# Side-chain swaps in a nanobody against a bacterial multidrug transporter

Target, a bacterial multidrug transporter: MSETAEKIIYVTTNGPESPEKATLPFKLANAGLALDLDVVLALQGPAVYLAMPGMIPHVPDTNTSSLKQMLEVFVESGGRLLVCIPCMEERNLKATDLIEQAVPTSGSALTEEILSAKAILTY

Starting nanobody: QVQLQESGGGLVQAGGSLRLSCAASGSDFDIYIMGWYRQAPGKEREFVAAITIGGSTDYRDSVKGRFTISRDNAKNTVYLQMNSLKPEDTAVYYCAALNIYGDEAFFYWGQGTQVTVSS

Folding the sequences together gives this model.
């Protein structure tokens, strides 16, 4: 397989407390996957909660089912979901608290991903 | 801030039932999404069940049909009714609370209650 696919990274800090802002990077990330890009979603701060199964998708706000659906499409379409290890530690979260497709990621590993990306958008 | 205290754990034979309770104090219970997680010996903590403010529920596939989560907002208490228990349900069960109504989400754990299912 070619390694020529362009990489785009979406870094987000918006968690379930801001449903619209939490969903926006997923919309763009899924559009990127439809264009056959290498798409990375990096979850930081309270956004790490978005990778938890069960409880977070049942947020009673406007986009709960939409967020769950977008995340499912993202991972099923080959999107890479990176989750900030220090942010998880701050929140007493372990890898087993997250969906299987979530990859706990160090700051140095994320930096390596950034250095090889064509574009980075932060939310 | 919320403090969570679980109770109702114990030893039970396979096929039996237990009802776990989680009492919340220190803040308004009715703004929290409540849930249960569990940690089996030598394993990582895993999701079991959640219930929203409005009463919508979700469950881990392996407990669907056997476990029921419910809440009593007047008593600031969430319950987990566990039926048809299996030895693989043996774990420390943790109550959890998520507050999303503020500038940043907060997630809280209880201290845990032991459930042991003998074969």
């Amino acid at each position: 397989m070619s390694e020529t696919a362009e990489k785009i990274i979406y870094v987000t800090t918006n968690g379930p407390e801001s449903p619209e802002k939490a969903t926006l990077p997923f919309k763009l990330a899924n559009a990127g996957l439809a264009l056959d890009l290498d798409v990375v979603l990096a979850l930081q701060g309270p956004a790490v909660y978005l990778a938890m199964p069960g409880m977070i998708p049942h947020v009673p706000d406007t986009n709960t089912s939409s967020l769950k659906q977008m995340l499912e499409v993202f991972v099923e379409s080959g999107g890479r979901l990176l989750v900030c290890i220090p942010c998880m530690e701050e929140r007493n979260l372990k890898a087993t608290d997250l969906i299987e497709q979530a990859v706990p990621t160090s700051g140095s590993a994320l930096t390596e991903e950034i250095l090889s990306a064509k574009a980075i958008l932060t939310y | 801030q919320v403090q969570l205290q679980e109770s109702g754990g114990g030893l039970v034979q396979a096929g039996g039932s237990l009802r776990l309770s989680c009492a919340a104090s220190g803040s308004d219970f009715d703004i929290y999404i409540m849930g249960w997680y569990r940690q089996a010996p030598g394993k990582e903590r895993e999701f079991v069940a959640a219930i929203t403010i409005g009463g919508s529920t979700d469950y881990r596939d392996s407990v669907k049909g056997r476990f029921t989560i419910s809440r009593d907002n007047a008593k600031n208490t969430v319950y987990l009714q566990m039926n048809s228990l299996k030895p693989e349900d043996t774990a420390v069960y943790y109550c959890a609370a998520l507050n999303i109504y503020g500038d940043e989400a907060f997630f809280y754990w209880g201290q845990g209650t032991q459930v042991t299912v003998s074969s």

The target site is mostly loops: P16 and E17, the stretch from M52 to H58, and L93 and K94. Helices contribute P46, Y49, K68, T96 and D97. Numbering runs sequentially along each chain rather than following an antibody scheme.

All structures and binding effects here are computed predictions, not experimental findings. Each trial makes one or more swaps in the template, the best design so far, and is compared with it.

## Trial 1: A50V/F107Y

Binder A50 in CDR2 gains bulk, and F107 in CDR3 gains a hydroxyl. The starting nanobody cannot be placed reliably on the target, so their contacts are unknown. How does the pair fare?

Result: The modelled interaction gets weaker. Placement stays uncertain, and neither swap can be blamed alone.

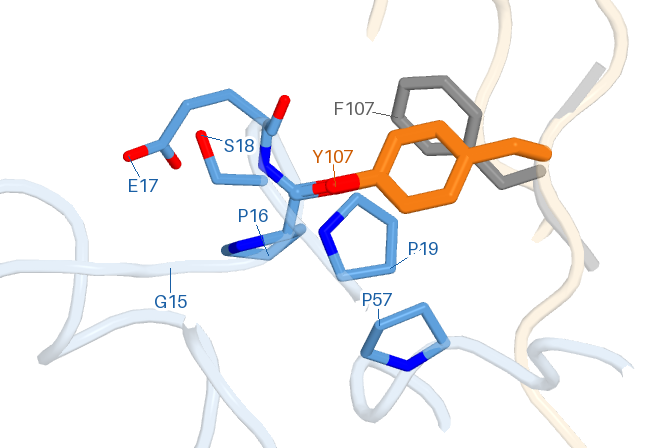
F107Y near target G15, P16, E17, S18, P19 and P57, with the old binder overlaid on the new pose (old side chain gray, new orange, target blue). Throughout, dashed lines are the polar contacts of just the one model drawn; the text goes by what most predictions agree on, which may be fewer bonds.

## Trial 2: L98G

Binder L98 in CDR3 likewise has no assignable partners. What follows from removing its side chain?

Result: The swap is predicted to weaken binding. No reliable pose shows why, though glycine may cost hydrophobic surface or loosen the loop.

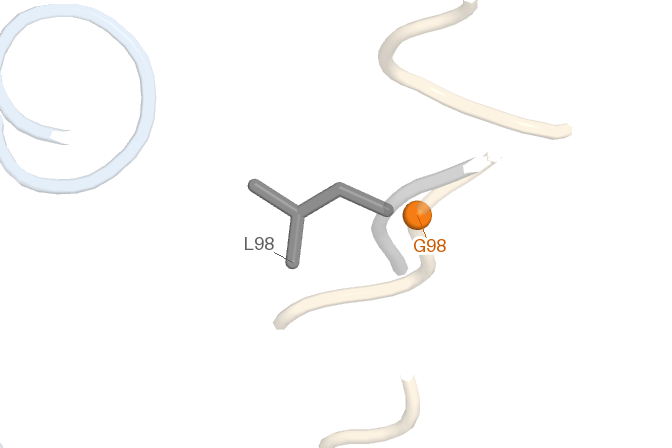
L98G, with the old binder overlaid on the new pose and no target residue close enough to draw.

## Trial 3: A96K/A105G

Two binder CDR3 alanines with unknown contacts become a long, charged lysine and a flexible glycine. What is the effect?

Result: Together they are computed to be unfavorable. The binding geometry remains unresolved and offers no explanation.

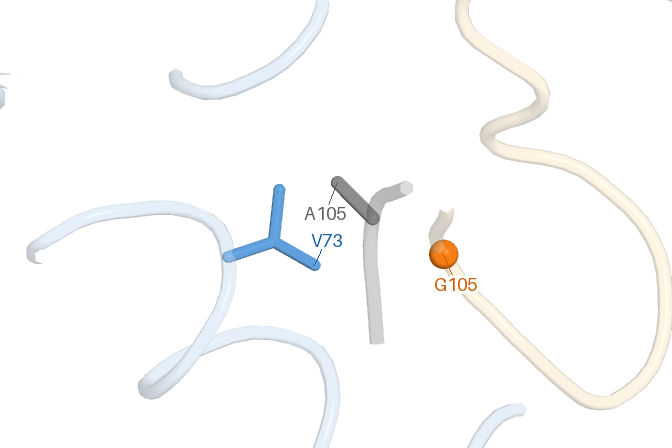
A105G near target V73, with the old binder overlaid on the new pose.

## Trial 4: M34S

Binder M34 in CDR1, also without known partners, becomes a small, polar serine. How does the design respond?

Result: The modelled interface improves, and M34S enters the template. The nanobody now has a defined pose, but S34 makes no lasting target contact, so the effect is probably indirect.

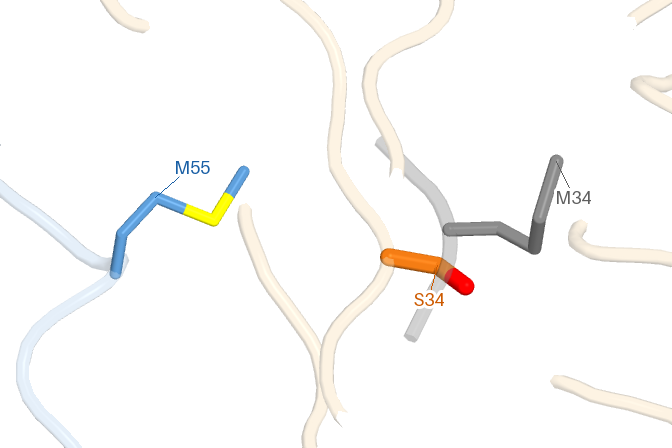
M34S beside target M55.

## Trial 5: Y32K

Binder Y32 in CDR1 rests against target P16. What happens when lysine replaces the aromatic residue?

Result: The modelled interaction gets stronger, and Y32K is kept. K32 has no stable partner, but binder Y37, D58 and F106 now meet target M55, H58 and R91, respectively. Binder F47, A50 and L98 leave target P53, G54 and Y49. The gain may come from this rearrangement.

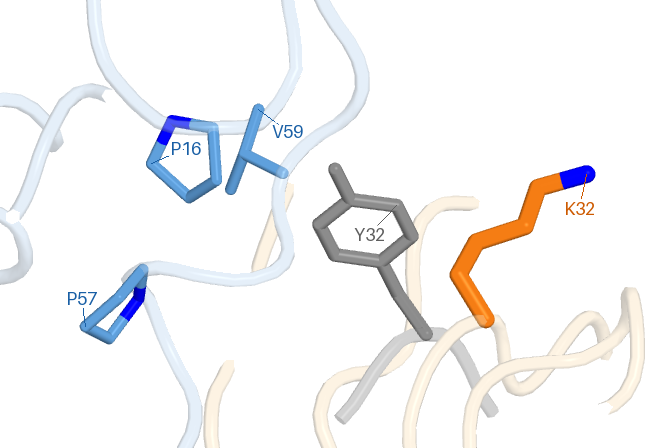
Y32K with target P16, P57 and V59.

## Trial 6: D58T

Binder D58 in CDR2 lies against target H58 and hydrogen-bonds to it. How does neutral threonine compare?

Result: Predicted binding is about the same, and the template keeps D58. The pose shifts, with T58 touching target G54 and hydrogen-bonding to target K68. One set of contacts seems to compensate for another.

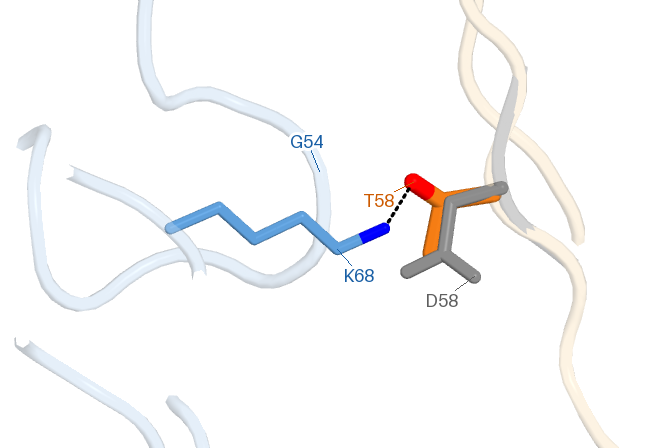
D58T with target G54 and K68, the old binder overlaid on the new pose.

## Trial 7: Y101P

Binder Y101 in CDR3 makes no persistent contact with the target. What does proline do here?

Result: The modelled interface deteriorates. P101 also lacks a partner, yet contacts change elsewhere: binder F47 regains target P53, while binder Y37 loses target M55. Proline restricts the backbone and may reshape CDR3.

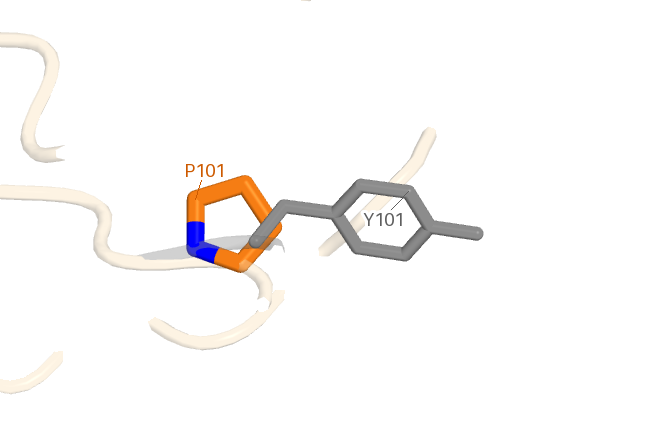
Y101P, with no target residue close enough to draw.

## Trial 8: G35V

Binder G35 in CDR1 only grazes target M55. What comes of adding a branched hydrophobic side chain?

Result: The modelled interaction gets far weaker, and the nanobody can no longer be placed reliably. Valine probably crowds the space that the target loop around M55 needs.

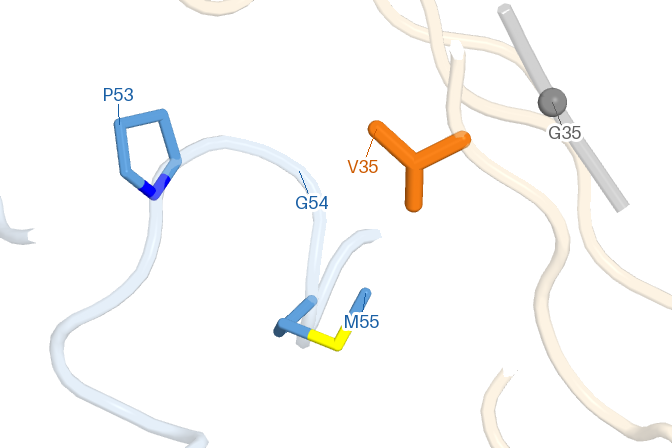
G35V with target P53, G54 and M55.

## Trial 9: D103Y

Binder D103 in CDR3 brushes target E17, another acidic residue. How does uncharged tyrosine fare?

Result: This swap is computed to be unfavorable. Y103 is just as marginal a partner for E17, so local contacts explain little. Elsewhere, binder L98 gains target Y49, while binder D58 and F106 lose target H58 and R91, among other changes.

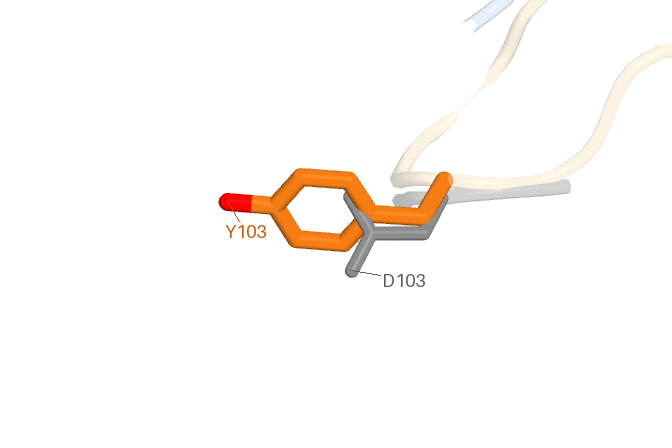
D103Y, with no target residue within drawing range.

## Trial 10: S34M/F107L

Binder S34 in CDR1, which skims target M55, returns to methionine. Binder F107 in CDR3, which sits against target Y49, M52, M55 and I56 and hydrogen-bonds to Y49 through its own backbone, becomes leucine. What is the combined effect?

Result: The pair is predicted to strengthen binding, and both swaps join the template. M34 has no lasting target contact. L107 still meets Y49, M52 and M55, without I56 or the hydrogen bond. The pose shifts, bringing binder Y37, F47 and A50 onto target M52, P53 and G54. A closer fit along this loop may explain the gain, but neither swap can be credited alone.

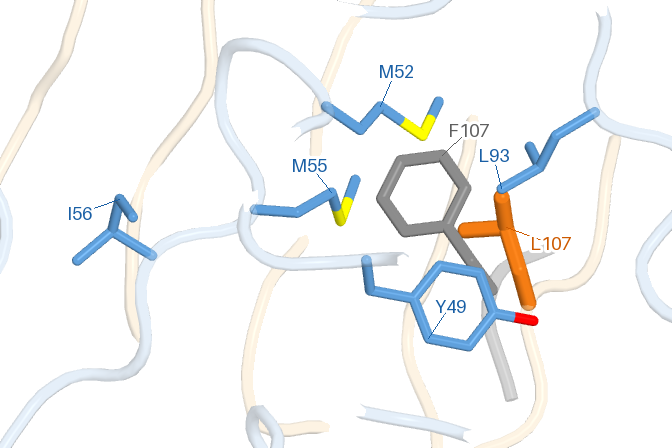
F107L with target Y49, M52, M55, I56 and L93.

## Trial 11: T52N

Binder T52 in CDR2 leans on target H58. How does the more polar asparagine compare?

Result: The modelled interaction weakens. N52 makes only glancing contact with H58, and binder L107 loses target M55. Threonine's branched shape may suit the histidine ring better.

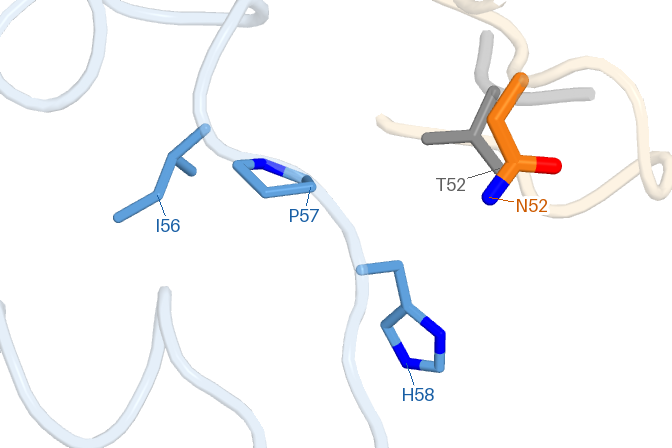
T52N with target I56, P57 and H58.

## Trial 12: I33S

Binder I33 in CDR1 contacts target M55. What happens with a small, polar serine?

Result: Serine is computed to be unfavorable. It still reaches M55, but binder Y37 trades target P53 and M55 for D97, and binder E44 loses its hydrogen bond to target T96. Isoleucine's bulk may help seat the nanobody.

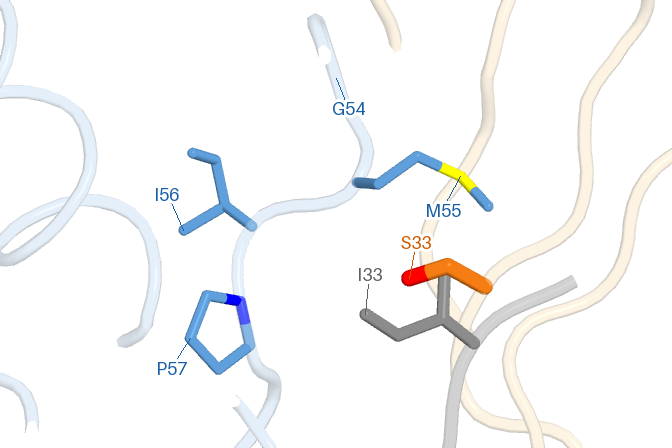
I33S with target G54, M55, I56 and P57.

## Trial 13: I33V

Valine is hydrophobic and branched like binder I33, but one carbon smaller. How does it serve against target M55?

Result: Valine is predicted to weaken binding too. It still touches M55, so the contacts leave this unexplained. Isoleucine may simply fill the space better.

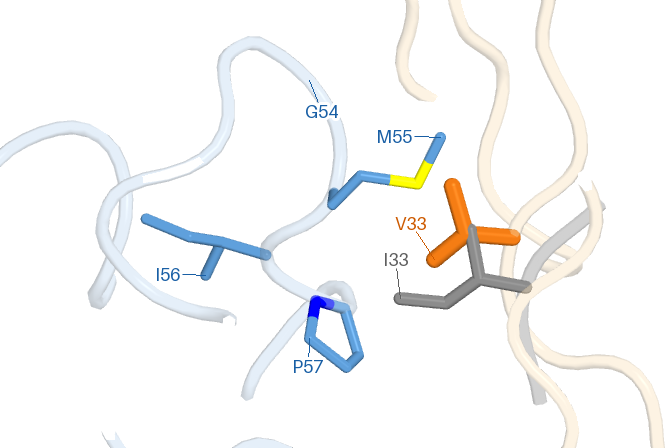
I33V with target G54, M55, I56 and P57.

## Trial 14: I53D

Binder I53 in CDR2 has no regular partner on the target. What does a negative charge do here?

Result: The swap is computed to be favorable and is carried forward. D53 has no regular partner either, so contacts do not account for the gain. Aspartate may better suit a position that is presumably exposed to water.

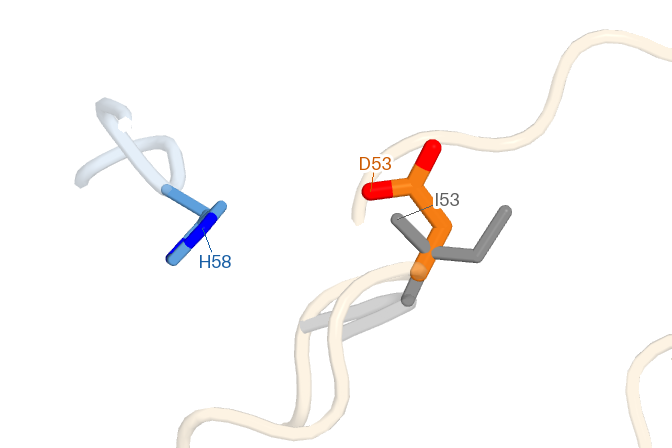
I53D near target H58.

## Trial 15: I100F

Binder I100 in CDR3 lies against target E17. How does a larger, aromatic side chain fare?

Result: The modelled interface deteriorates. F100 reaches target P16 as well as E17, but binder T52 loses target H58. The ring may gain local contact at the expense of fit elsewhere.

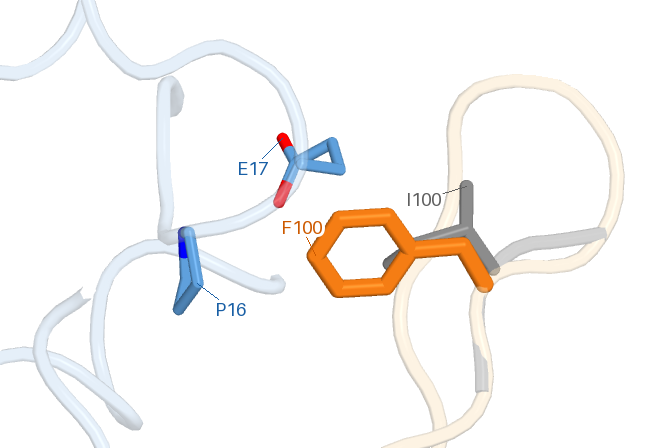
I100F with target P16 and E17.

## Trial 16: I33P/A105P

Binder I33 in CDR1 touches target M55, and binder A105 in CDR3 touches target Y49. What follows when both become proline?

Result: The modelled interaction gets weaker. P33 keeps M55, and P105 adds target E17 and P46. As with I33S, binder Y37 moves from target P53 and M55 to D97, and binder E44 loses its hydrogen bond to target T96. That shift may be the cost, though the two swaps cannot be separated.

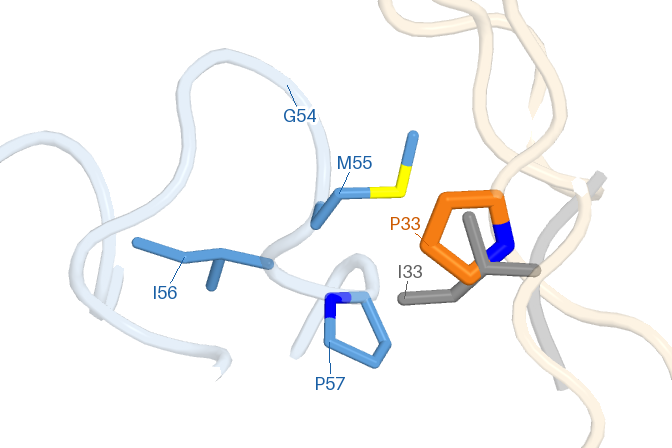
I33P with target G54, M55, I56 and P57.

## The final design and what the target wants

The best design is the template from trial 14, which differs from the start by Y32K/I53D/F107L. Its predicted binding is far stronger than the start's, and its interface is modelled with confidence.

Final nanobody: QVQLQESGGGLVQAGGSLRLSCAASGSDFDIKIMGWYRQAPGKEREFVAAITDGGSTDYRDSVKGRFTISRDNAKNTVYLQMNSLKPEDTAVYYCAALNIYGDEAFLYWGQGTQVTVSS

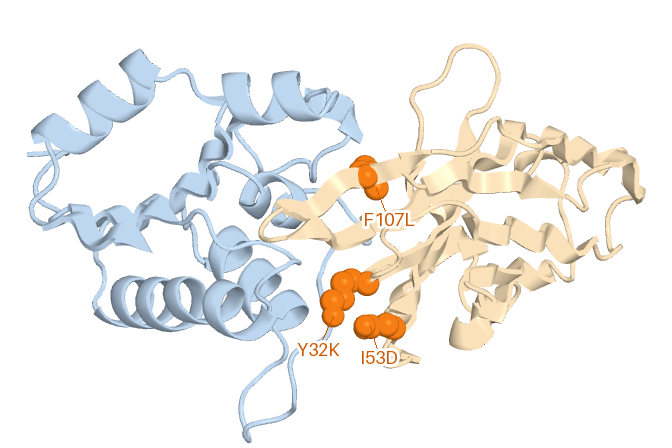
The final complex, with the target pale blue, the binder pale orange and side chains that differ from the start as orange spheres.

The predictions favor hydrophobic cover over target Y49, M52 and M55, supplied by binder I33, Y37, L98, A105, L107 and W109. In the final model, Y37 also hydrogen-bonds to the backbone of target P53, and the L107 backbone to target Y49. Binder F47 and A50 cover the target's P53–G54 stretch, and binder I100 rests on target E17.

Polar and charged side chains complete the interface. Binder E44, R45 and D58 form salt bridges with target K94, D97 and K68, respectively, although threonine served about as well at position 58 in an earlier template. Binder T52 and S56 engage target H58. Away from direct contact, the predictions prefer lysine at binder position 32 and aspartate at 53.

Above all, they favor keeping binder G35, where valine causes a large predicted loss. They also disfavor shrinking I33, removing the L98 side chain, and placing asparagine at 52, phenylalanine at 100, proline at 101 or tyrosine at 103.